The target was a DCD domain-containing protein from Davidia involucrata, and the sequence used may be just one domain of it.

Target sequence: MFRSRFTIRPKFHPWSTRFSMEYGEEENGIVGRFLEAGAIFMSNIATKSECFKRKLFGLPSAQANFVKHVKAGMLLFLFEFERRELYGVFRACSNGSMNIVPHAFSSSRKQFPAQVRFTLLRDCRPLYEHEFRDAIKNNYFSLKKFNFGLFENQVRKLMWFNFHEF

Its binding site brought together a loop near the N-terminus, a patch of strands, and a helix and tail at the C-terminus. The binder was a 79-residue, three-helix minibinder.

Starting sequence: PSAEELVDEFVEKAEKIMDDVENTGKVTIVEGLDLINAQFKKYYKKVSKVLSSGDPRAKAVFDELDNLLVDALLTVIDL

All structures and binding outcomes here were computed, not measured. Each step made one replacement in the best design so far.

The first step was D71→V in binder helix 3, where the aspartate lay against target F6 and formed a salt bridge with target R156. The replacement weakened predicted binding. Valine still touched F6 but could not pair with the arginine, the likely reason for the loss.

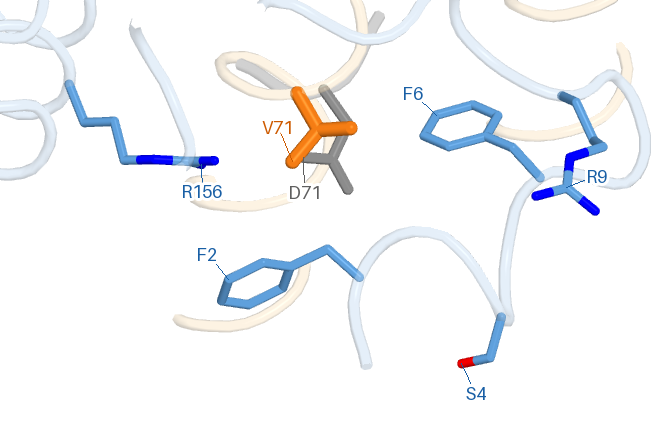
D71→V is shown with the old side chain in gray, the new one in orange, and target residues including F6 and R156 in blue. Only one of the repeated predictions is pictured each time, with dashes for its possible hydrogen bonds; the description keeps to bonds found in a majority of the models.

In helix 2, K41→R changed a lysine that sat near another positive charge, target R122. What it did, basically, was leave predicted binding as it was. Salt bridges appeared from the arginine to target E165 and from binder D8 to target R3, but the like charges stayed close, perhaps limiting any benefit.

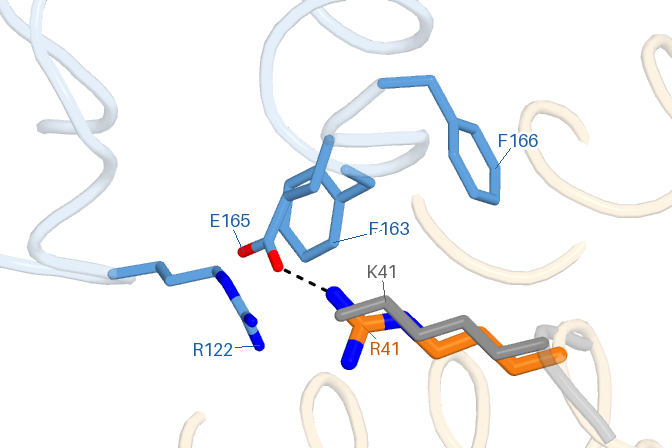
K41→R is shown with target R122, F163, E165 and F166.

L69→H replaced a helix 3 leucine that only grazed target W160 and F163. The prediction showed no change from the best design so far. Histidine settled against F163, apparently adding too little to matter.

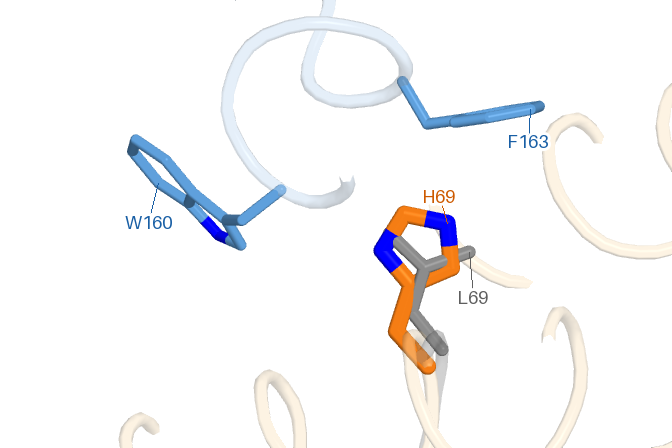
L69→H is shown with target W160 and F163.

At the binder's C-terminus, L79→I altered a residue that just brushed target I8. Binding was expected to be on par with the best design so far. Isoleucine made no lasting contact, suggesting that this position contributed little.

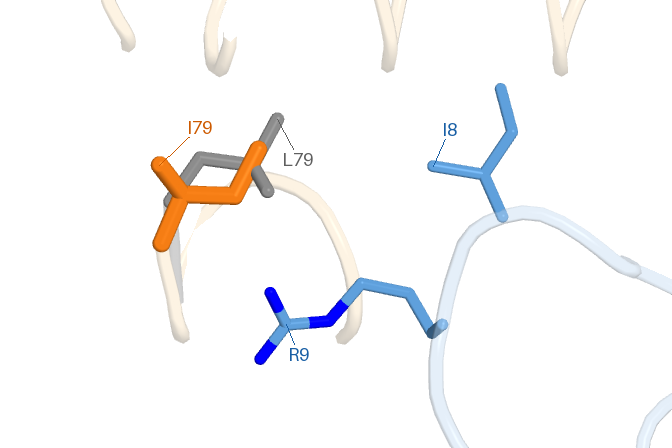
L79→I is shown with target I8 and R9.

I29→W put a large ring in helix 2, where isoleucine had scarcely reached target R91 and L121. This variant was predicted to bind less tightly. Tryptophan rested on L121, binder D78 gained a salt bridge with R91, and binder K41 no longer sat near target R122. However, binder I77 lost its packing against R91, so the added bulk may have disturbed a more valuable fit nearby.

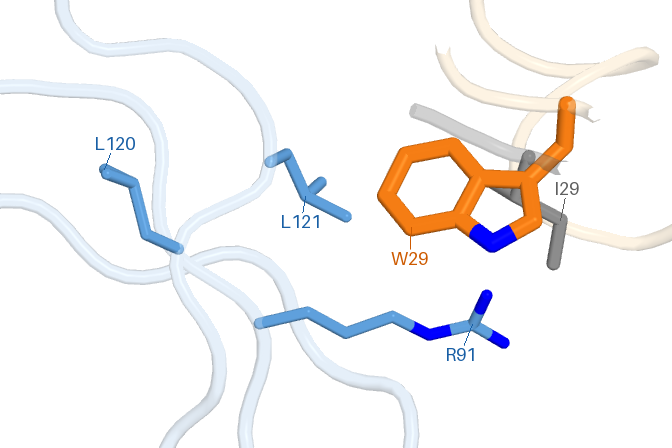
I29→W is shown with target R91, L120 and L121.

F40→L, also in helix 2, replaced a phenylalanine lying against H164 and F166 of the target's tail. It improved predicted binding and was carried forward. Leucine kept the F166 contact, while binder Y44 now packed against H164 and hydrogen-bonded to it. The smaller side chain may have made room for the tyrosine in this design.

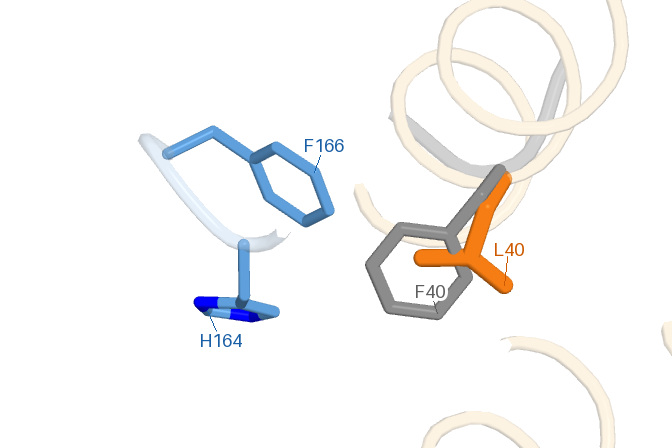
F40→L is shown with target H164 and F166.

On that background, T75→W enlarged a helix 3 residue resting on target I8. Its effect was to reduce predicted binding. Tryptophan touched target I8 and K11 and hydrogen-bonded to the backbone of target R9, while binder E15 and E22 gained contacts with the same loop. These gains did not explain the result, a reminder that a busier interface need not be a better one.

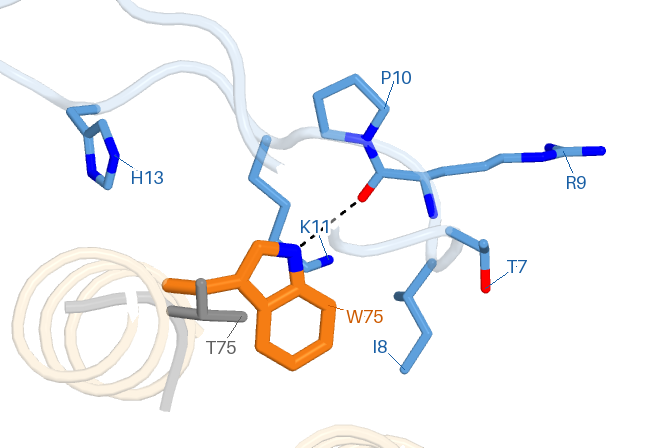
T75→W is shown with target loop residues including I8, R9 and K11.

N37→Q lengthened a helix 2 amide that lay against target F163 and hydrogen-bonded to its backbone. This was a predicted improvement on the best design so far, and it was kept alongside F40→L. Glutamine preserved those interactions and added a hydrogen bond to target R122. Its extra methylene probably gave it the reach to link the target's strand and C-terminal helix.

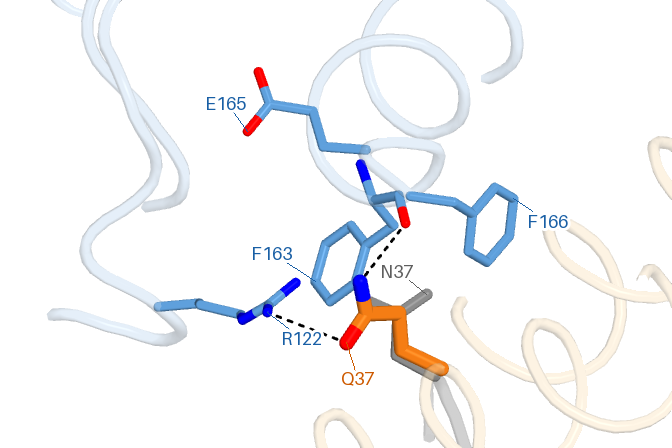
N37→Q is shown with target R122, F163, E165 and F166.

I77→Y changed a helix 3 residue nestled against target L75, R91 and L121, with its backbone hydrogen-bonded to R91. Binding was expected to be far weaker than for the best design so far. Tyrosine kept the backbone bond, reached target V89, M159 and F163, and hydrogen-bonded to the V89 backbone, but stopped packing against R91. A long ring with a polar tip probably fitted poorly in a largely nonpolar space that suited isoleucine.

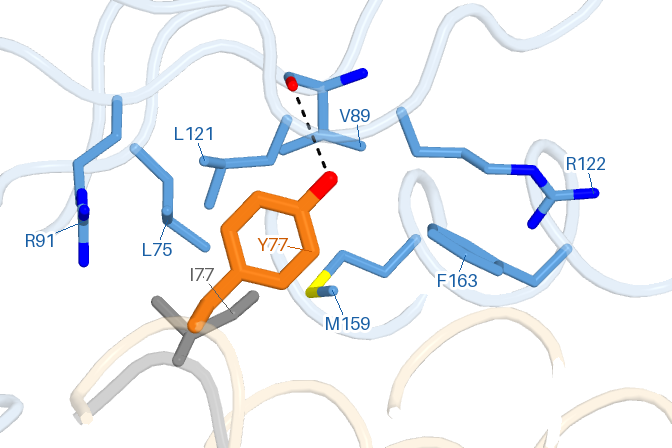
I77→Y is shown with target residues including L75, V89, R91 and L121.

One turn away, L74→A trimmed a leucine in contact with target M159. The variant was predicted to bind less tightly. Alanine had no consistent hold on the target, and binder I77 lost its packing against target R91. Leucine likely supplied hydrophobic contact while also helping to seat its neighbor.

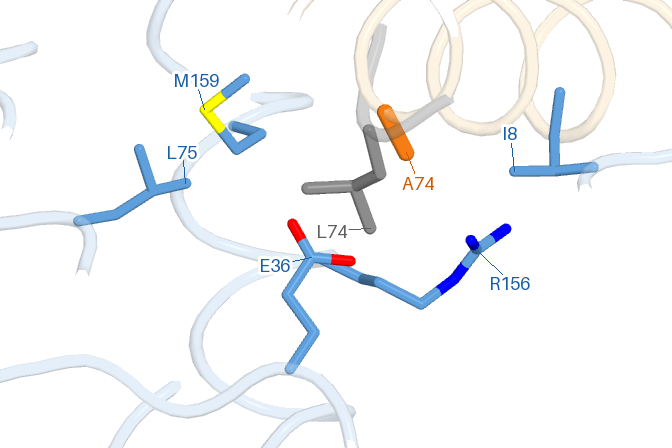
L74→A is shown with target residues including L75, R156 and M159.

E64→D shortened a helix 3 acid that formed a salt bridge with target R5. It had no appreciable effect on predicted binding. Aspartate kept the bridge, presumably because the flexible arginine could accommodate either length.

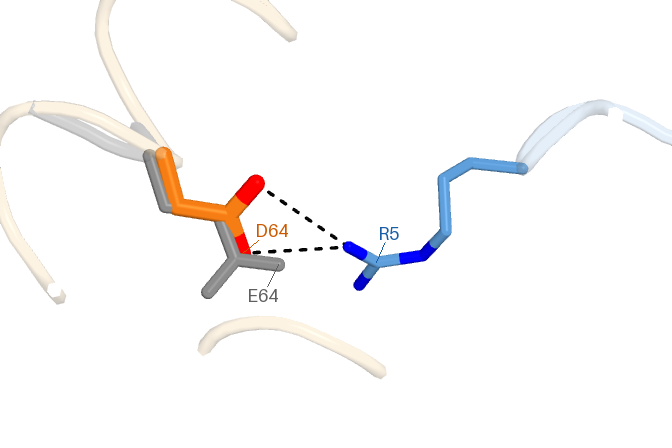
E64→D is shown with target R5.

K13→E reversed a charge in helix 1, at a position with no persistent target contact. It left predicted binding essentially as it was. Glutamate did not engage the target either, which probably explained the tolerance.

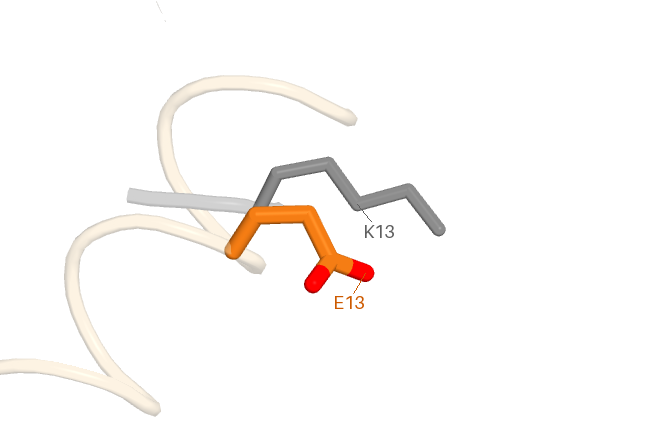
K13→E is shown with no target residue near enough to draw.

L40→F restored the original phenylalanine, now with binder Q37 present, in place of the leucine touching target F166. The prediction registered no real change, so leucine stayed. The ring lay against target H164, and binder Y44 lost its hydrogen bond to that histidine. Leucine's earlier advantage therefore may have depended on the surrounding sequence, and the Y44 bond alone could not account for it.

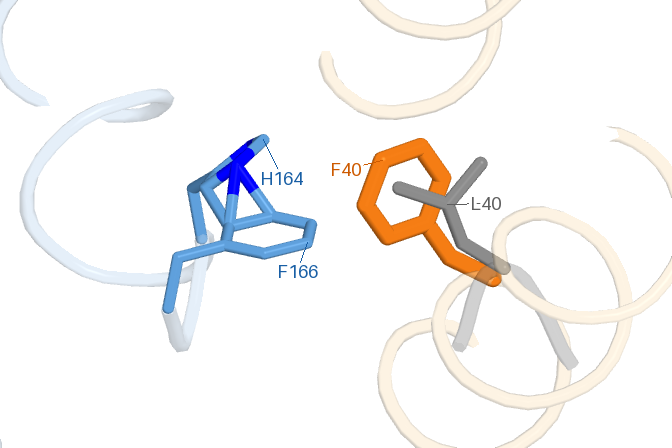
L40→F is shown with target H164 and F166.

E64→S removed the binder charge that paired with target R5. Expected binding was on par with the best design so far. Serine touched target F2, while the salt bridge disappeared and binder L68 lost contact with R5. Either the bridge was worth little or the new contact made up for it.

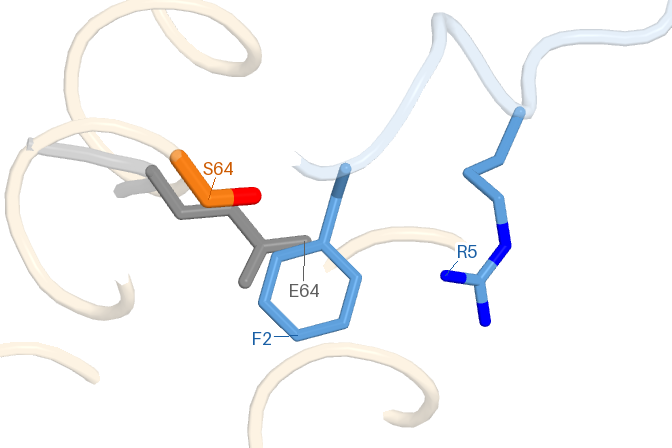
E64→S is shown with target F2 and R5.

D71→Y placed an aromatic ring where aspartate touched target F6 and paired with target R156. This variant was predicted to bind less tightly. Tyrosine only skimmed those residues, and binder M18 and A72 lost their packing against target I8 and F6, respectively. Valine and tyrosine had both given up the salt bridge, pointing to the negative charge as the likely requirement.

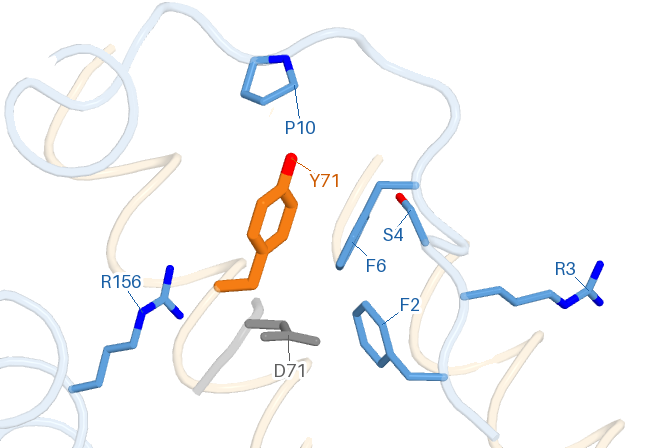
D71→Y is shown with target residues including F6 and R156.

In helix 1, D19→Y replaced an aspartate at the fringe of target I8. Computed binding showed little change from the best design so far. Tyrosine made the same glancing contact, so its larger surface apparently went unused.

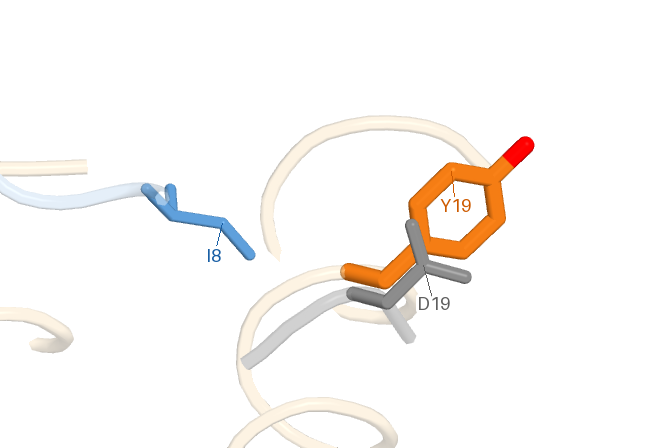
D19→Y is shown with target I8.

D8→E lengthened a helix 1 acid paired with target R5. Binding was expected to stay about the same. Glutamate retained the salt bridge, again suggesting that R5 was tolerant of its partner's length.

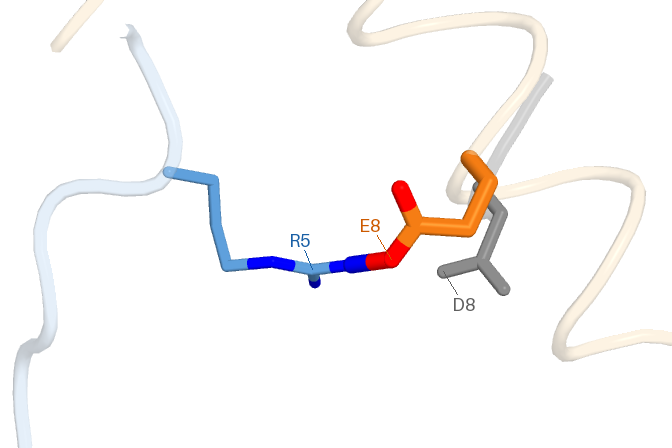
D8→E is shown with target R5.

The best design overall carried N37→Q and F40→L. It was predicted to bind better than the starting design, and its interface was modelled with confidence.

Final sequence: PSAEELVDEFVEKAEKIMDDVENTGKVTIVEGLDLIQAQLKKYYKKVSKVLSSGDPRAKAVFDELDNLLVDALLTVIDL

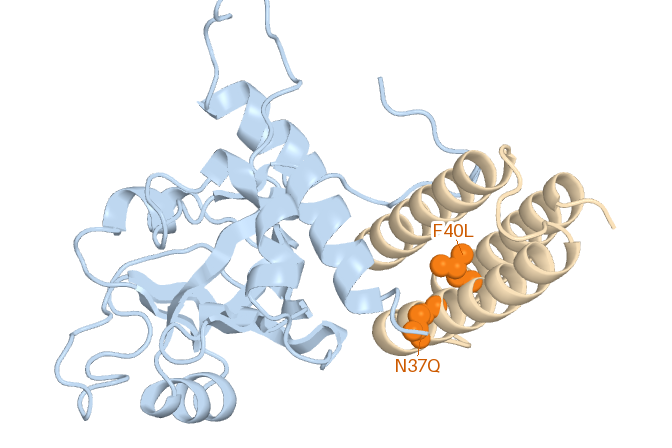
The final complex is shown with the target in pale blue, the binder in pale orange, and the side chains from N37→Q and F40→L as orange spheres.

Taken together, the predictions favored a closely fitted hydrophobic face on binder helix 3, with a compact isoleucine at 77 against target L75, R91 and L121, and a full-sized leucine at 74 against target M159. They also favored well-placed polar groups: aspartate at 71 for target R156, and glutamine at 37 to span target R122 and the F163 backbone. Leucine at 40 suited the target's tail, although phenylalanine did about as well once Q37 was present. Binder V11, A14, M18, L68 and A72 surrounded target F6, and binder L33 and L73 met target F163, but those positions were not tested.

The replacements to avoid, by these predictions, were bulky aromatics at binder positions 29, 75 and especially 77, a shortened side chain at 74, and loss of the acid at 71. Binder positions 8, 13, 19, 41, 64, 69 and 79 tolerated the replacements tried without gaining from them.